User: A leucine flanked by two glycines sits in a loop of my target, a NifB/NifX family molybdenum-iron cluster-binding protein from Candidatus Hadarchaeum sp.

Target: MAKVKIAIATDGRKGLGDEVAEHFAKAETFTIVTIEGKKAHVEIMENPAAKLLKGRGPTVVRLLRDNGVNTVVAGGFGSGSLALLRQGGFCVARVQPKVKVSEVIRSELYKNTF

Starting 68-residue minibinder: SPPPNHHTLDLRQFERPRLSAAEAVREVTREEPGISFDMLVGAVELFSPDPPREIRRAVRRYFRRAAQ

Co-folded model of the target and the binder:
């Protein structure tokens, strides 16, 4: 089973209990879920770009690429960030804000288990 | 400075008959006994179709007993 590493934009540290943040690059954290075989690893990563006045998108995209992320989920994306994500080969998903991280992950697991 | 909250979940429960909230709480906490309240709610939501109110109630019951 191929390794999937998903970064979900979040504004807390509740992990699977968090809700998806409205804005990709301004999110306080990313909840990182790595699915490999029959295991899922969950960790919370601070978003240092959230404090930047400029260059949030490029900073976040580089951070996520350096961490091996291949899929990004958020409530919304600025046009610049979206362009950079697609240029970098990321899978990008927009979901309604306030959707639970657990709901996003369950949907992803359902697609992969047939 | 401790690392971010890190947890590993065994996804084989996802492929089996659905667990009640109480059953899911038992399975997750057996493997991850230091799990936080909100993380446990989210983990139980992966494995149980029970409504959010029932899941939170089962999680609250677990933490109430653990505090004794």
């Amino acid at each position: 089973m191929a390794k999937v590493k998903i970064a979900i934009a979040t504004d807390g540290r509740k992990g699977l209990g968090d809700e998806v943040a409205e804005h990709f690059a301004k999110a306080e954290t990313f909840t990182i879920v790595t699915i490999e075989g029959k295991k899922a690893h969950v960790e919370i990563m601070e978003n240092p770009a959230a404090k930047l006045l400029k260059g949030r998108g490029p900073t976040v995209v580089r951070l996520l690429r350096d961490n091996g992320v291949n899929t990004v989920v958020a409530g919304g994306f600025g046009s610049g960030s979206l362009a950079l994500l697609r240029q970098g080969g990321f899978c990008v998903a927009r979901v309604q804000p306030k959707v639970k991280v657990s709901e996003v992950i369950r949907s992803e697991l359902y697609k992969n288990t047939f | 400075s401790p690392p971010p909250n890190h947890h590993t979940l065994d996804l084989r429960q996802f492929e089996r008959p659905r667990l009640s909230a109480a059953e899911a709480v038992r399975e997750v906490t057996r493997e991850e006994p230091g799990i936080s309240f909100d993380m446990l709610v989210g983990a139980v939501e992966l494995f149980s179709p029970d409504p959010p109110r029932e899941i939170r109630r089962a999680v609250r019951r677990y933490f109430r007993r653990a505090a004794q």

Advisor: The structures and binding outcomes discussed here are computed predictions, not measurements. Each variant is compared with the template, the best design so far. Initially that is your minibinder, which has no reliable placement on the target.

User: Any benefit from mutating the binder's H to L at position 6, R to D at 12 and M to V at 39?

Advisor: None, they are a predicted liability. These strand and helix mutations leave the placement uncertain, so contacts offer no explanation.

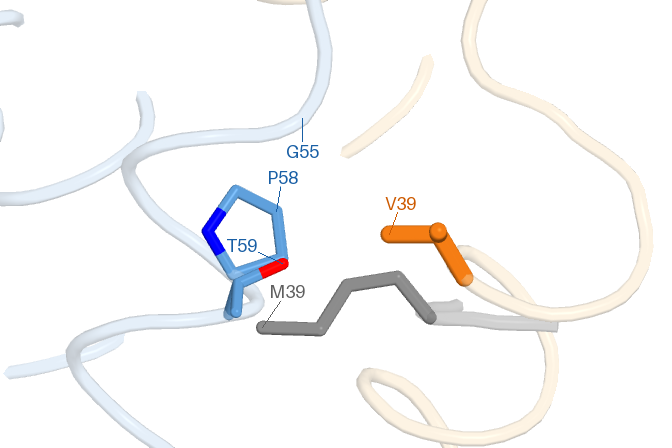
M to V at position 39, old binder overlaid on the new pose, with the old side chain gray, the new orange and target G55, P58 and T59 blue. Here and below, any dashes link polar atoms that lie close in one sampled model; the text follows the consensus of the predictions, so the two can differ.

User: Does binding survive N to W at position 5, D to G at 38 and A to E at 43?

Advisor: No, it is predicted to weaken, again without a settled pose. Glycine might loosen the third helix, but its effect isn't isolated.

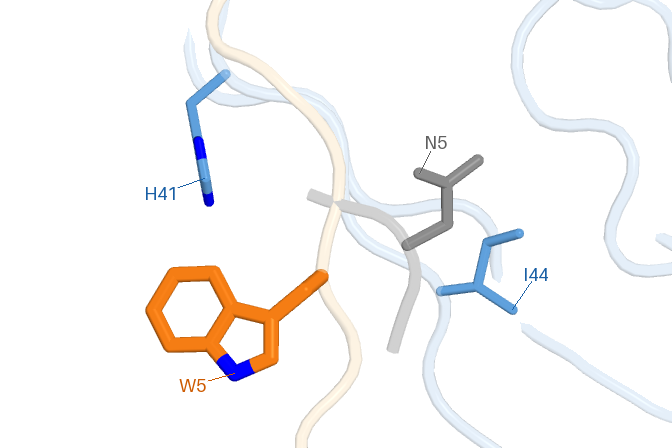
N to W at position 5, with target H41 and I44.

User: Does L to M at position 46, in that helix, tighten binding?

Advisor: No, modelled binding is looser, with no dependable contacts to say why.

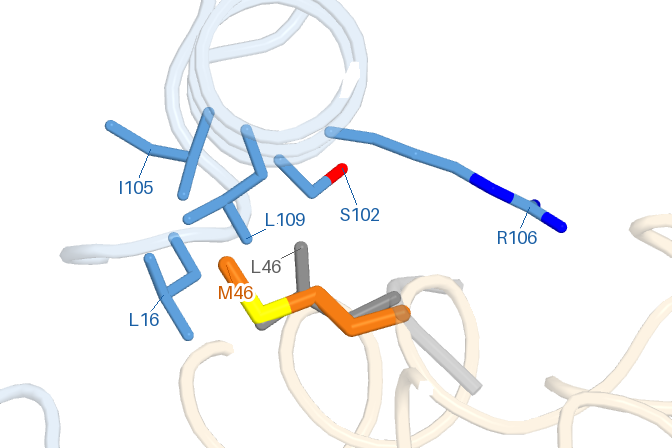
L to M at position 46, with target L16, S102 and I105.

User: How do L to I at position 19, D to E at 38 and L to I at 46 affect the bound state?

Advisor: It is greatly stabilised in the prediction, and this becomes the template. A defined pose appears: binder E38 lies against target K14, and I46 against target L16, S102 and I105. The binder's loop residue I19 makes no lasting contact. Glutamate's reach and isoleucine's branched shape may both help, though neither can be credited alone.

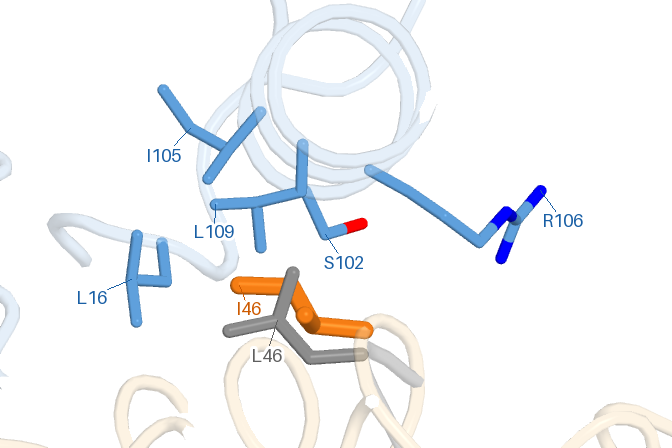
L to I at position 46, with target L16, S102 and I105.

User: Do N to R at position 5, F to L at 14 and I back to L at 46 improve or spoil binding? Binder N5 touches target I44, and F14 touches L109 and Y110.

Advisor: They spoil predicted binding badly, and the pose becomes uncertain. Disturbing two hydrophobic contacts at once is a plausible cause.

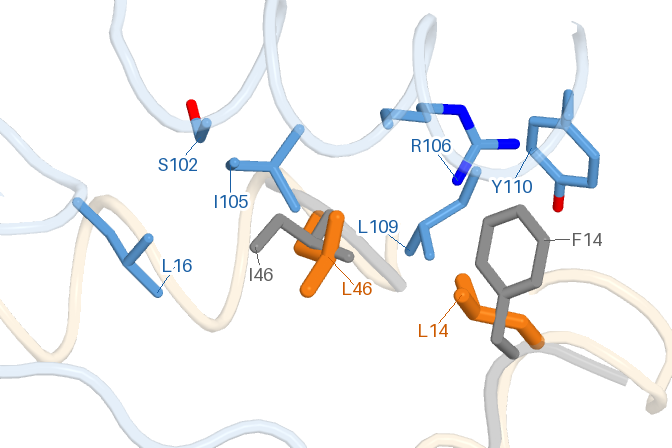
I to L at position 46 and F to L at 14, with target L16, I105, L109 and Y110.

User: Any benefit from T to V at position 8, S to T at 20 and V to I at 28? Only T8, on the binder's strand, has steady contacts, touching target K39 and hydrogen-bonding to H41.

Advisor: Yes, a predicted benefit, and all three join the template. V8 rests against both residues without the hydrogen bond, while the others still lack steady contacts. Valine's preference for strands may contribute.

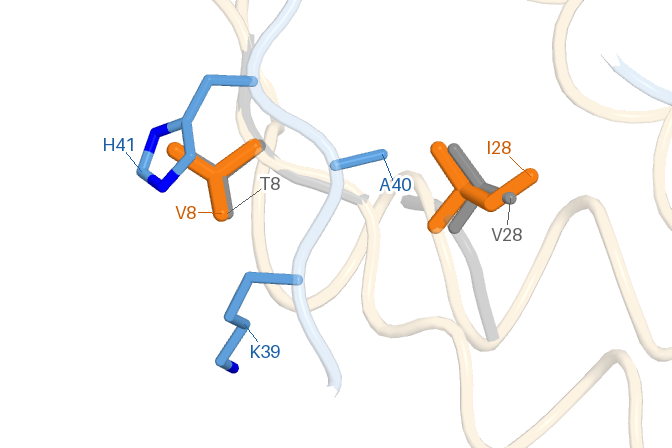
T to V at position 8 and V to I at 28, with target K39, A40 and H41.

User: Does binding survive Q to L at position 13, a first-helix site with no lasting target contact?

Advisor: Yes, and it is predicted to improve greatly, so the template takes L13. Leucine has no steady partner on the target either, so contacts don't explain the gain. It may stabilise the binder's own helix.

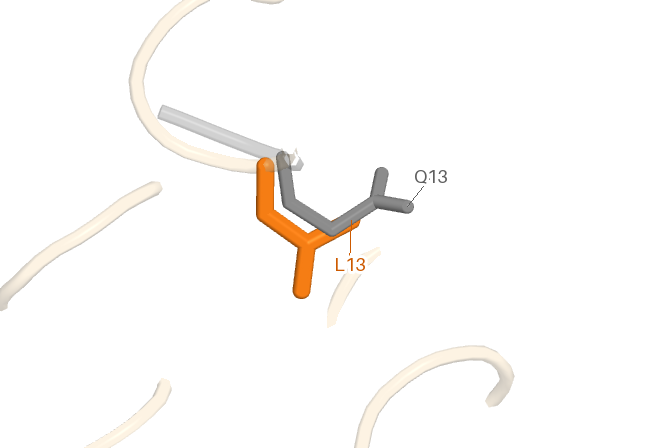
Q to L at position 13, with no target residue near enough to draw.

User: Is binding tighter with N to I at position 5, E to M at 15 and F to M at 47? Binder N5 now hydrogen-bonds to target I44's backbone, E15 forms a salt bridge with target K38, and F47 has no regular partner.

Advisor: No, computed binding is far looser. The pose shifts, bringing I5 to target R13, M15 to L109, and L13 to K38 and L109. Binder L9 and L11 lose their backbone hydrogen bonds to target A40 and K38. The replaced polar side chains may help keep the strands aligned.

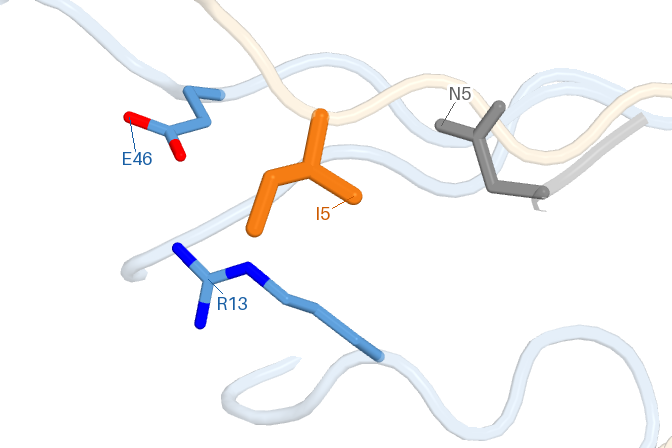
N to I at position 5, old binder overlaid on the new pose, with target R13 and E46.

User: What does D to M at position 10 do to the bound state? This strand aspartate only grazes target K38.

Advisor: It is destabilised in the model. M10 leans on target K39, while binder R12 loses contact with K38. An acid probably suits these lysines better.

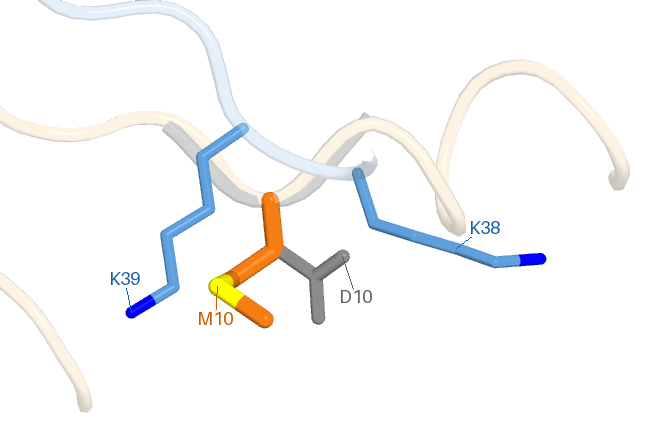
D to M at position 10, with target K38 and K39.

User: Does L to I at position 9 help or harm? The leucine shares a backbone hydrogen bond with target A40 and nestles against V42.

Advisor: It tends to harm predicted binding. The backbone bond stays, but the V42 contact goes, as does binder M39's contact with target I44. Branching nearer the backbone seems to fit less well here.

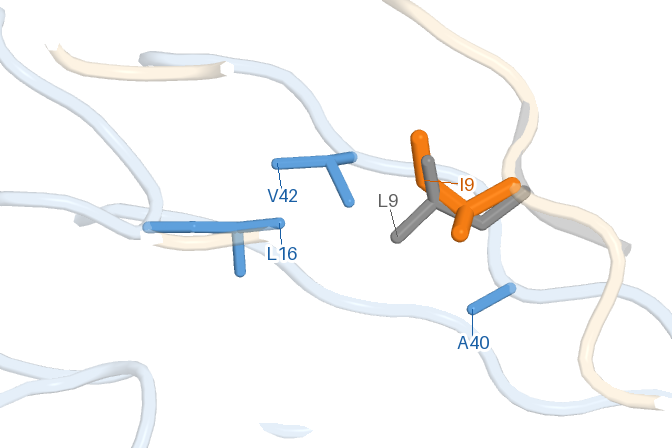
L to I at position 9, with target L16, A40 and V42.

User: Any benefit from M to R at position 39? From the third helix, methionine covers target G15, L16, V42 and I44.

Advisor: None, it is a large predicted liability. Arginine instead touches target K14 and hydrogen-bonds to R13's backbone. Its charge probably keeps it out of the hydrophobic patch.

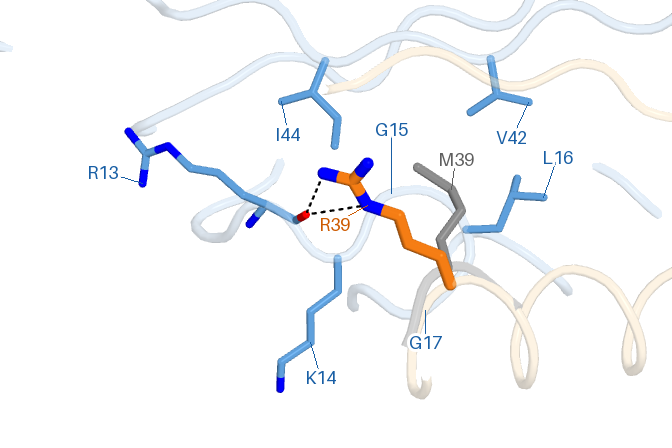
M to R at position 39, with target R13, K14, L16, V42 and I44.

User: Does binding survive H to Y at positions 6 and 7, plus M to D at 39? Binder H6 hydrogen-bonds to target H41 and touches E43, while H7 pairs with V42's backbone.

Advisor: No, modelled binding weakens sharply. The tyrosines retain the hydrogen bonds, and Y7 adds packing against target L16 and V42, but the E43 contact goes and D39 only bonds to L16's backbone. Losing methionine's packing may outweigh any gain.

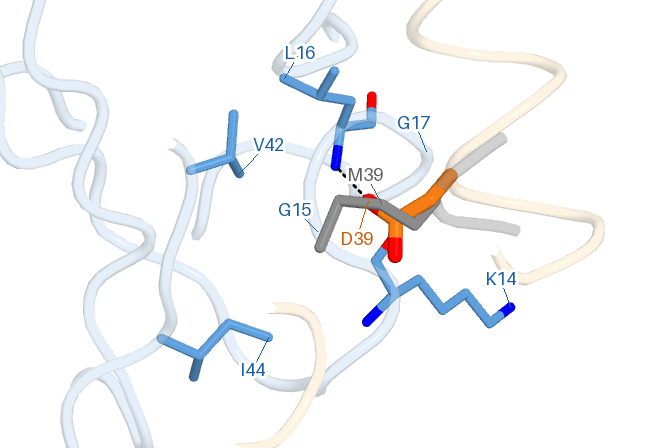
M to D at position 39, with target L16, V42 and I44.

User: Does M to A at position 39, over the same patch, bind more tightly?

Advisor: No, it is predicted to bind far less tightly. Alanine merely brushes target K14, L16 and G17. Being nonpolar is apparently not enough without the length to fill the space.

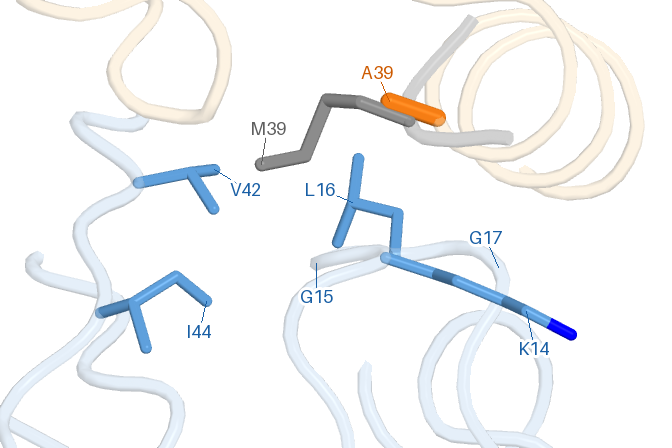
M to A at position 39, with target K14, L16, G17, V42 and I44.

User: How does the bound state respond to N to W at position 5, L to M at 9 and G to S at 42? The first two hold the target's strand, and binder G42 skims target L16, G17 and S102.

Advisor: It is strongly destabilised in the prediction, with no clear pose left. Crowding is possible, but no single mutation can be blamed.

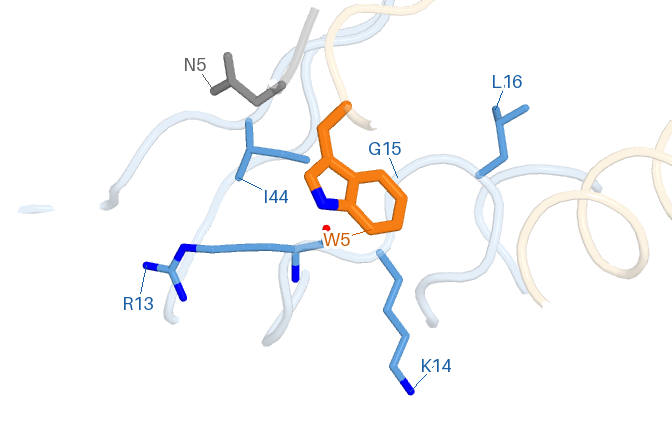
N to W at position 5, with target R13, L16 and I44.

User: Does E to Q at position 38, which lies against target K14, improve or spoil binding?

Advisor: It is expected to spoil it severely, and the placement becomes unreliable. Glutamine is similar in size but neutral, which suggests that negative charge matters beside this lysine.

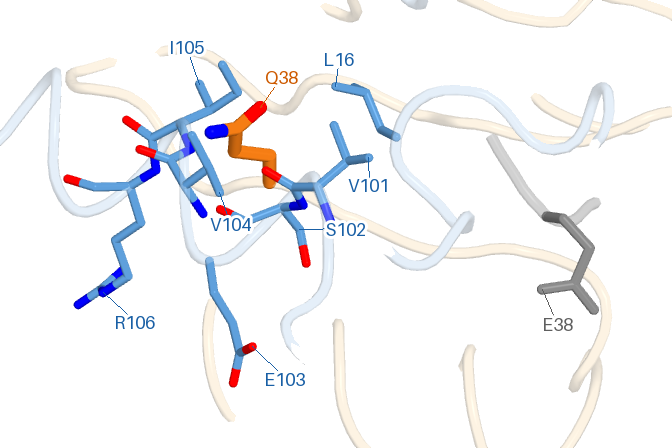
E to Q at position 38, overlaid on the template's pose, with target L16, S102 and I105.

User: Any benefit from N to P at position 5, F to V at 14 and E to N at 45? Binder N5 bonds to target I44, and F14 meets R106, L109 and Y110. Binder E45 forms a salt bridge with target K100 and a hydrogen bond with S102.

Advisor: None, they are a major predicted liability. P5 loses the I44 bonds and V14 loses R106. N45 keeps S102 and gains a backbone bond to R106, but the salt bridge disappears, as does binder E15's with target K38. These losses probably add up.

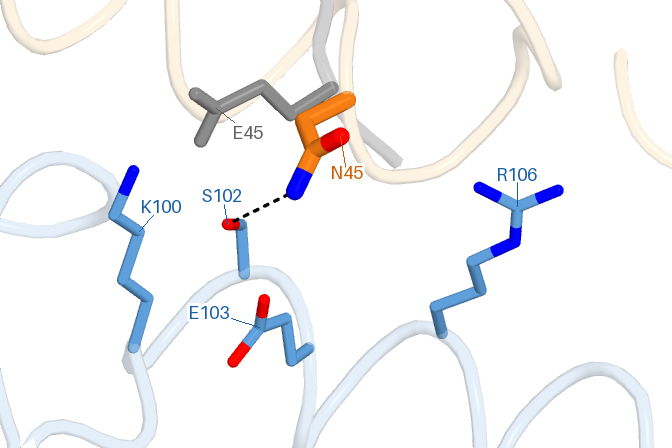
E to N at position 45, with target K100, S102 and R106.

User: Does binding survive L to P at position 9, where leucine meets target A40 and V42?

Advisor: No, predicted binding weakens greatly and the pose is unresolved. Proline lacks a backbone amide hydrogen and likely disrupts the strand pairing.

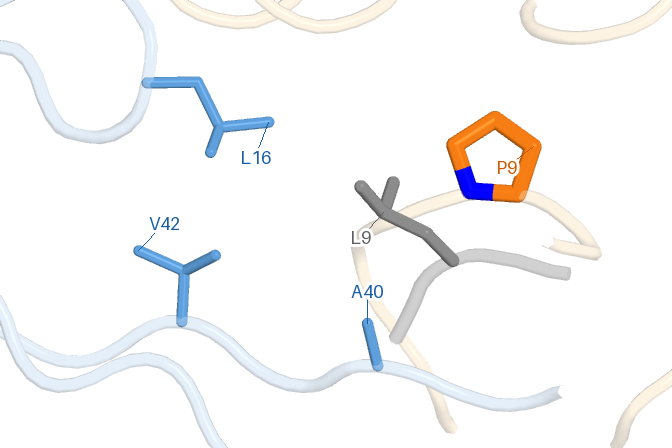
L to P at position 9, with target L16, A40 and V42.

User: Which design is best overall?

Advisor: The template that gained L13: SPPPNHHVLDLRLFERPRITAAEAVREITREEPGISFEMLVGAVEIFSPDPPREIRRAVRRYFRRAAQ

It carries V8, L13, I19, T20, I28, E38 and I46, with a confidently modelled interface and far better predicted binding than the start.

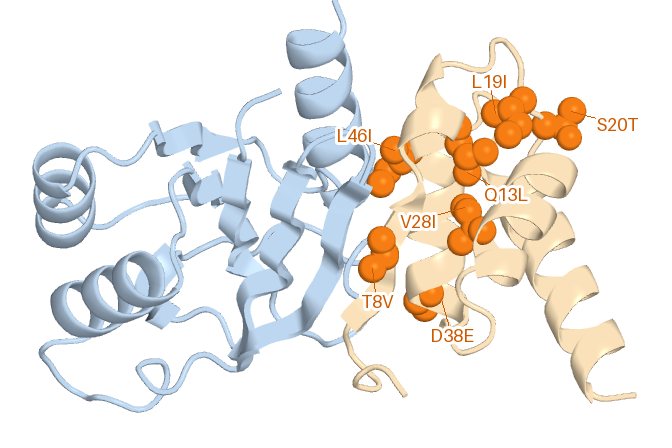
The final complex, target pale blue and binder pale orange, with side chains that differ from the start as orange spheres.

User: What does this target want from a binder?

Advisor: The predictions favor backbone pairing from binder positions 5, 7, 9 and 11 to target I44, V42, A40 and K38, supported by well-fitted hydrophobic side chains. That means leucine at 9 against target V42, a long methionine at 39 over L16, V42 and I44, and probably isoleucine at 46 against L16 and I105 and phenylalanine at 14 against L109 and Y110.

Around that core they favor glutamate at 38 beside target K14 and, less certainly, at 15 and 45 opposite K38 and K100. Leucine at 13 is preferred despite making no steady contact. They disfavor charged or small residues at 39, isoleucine or proline at 9, and giving up the acids at 10 and 38.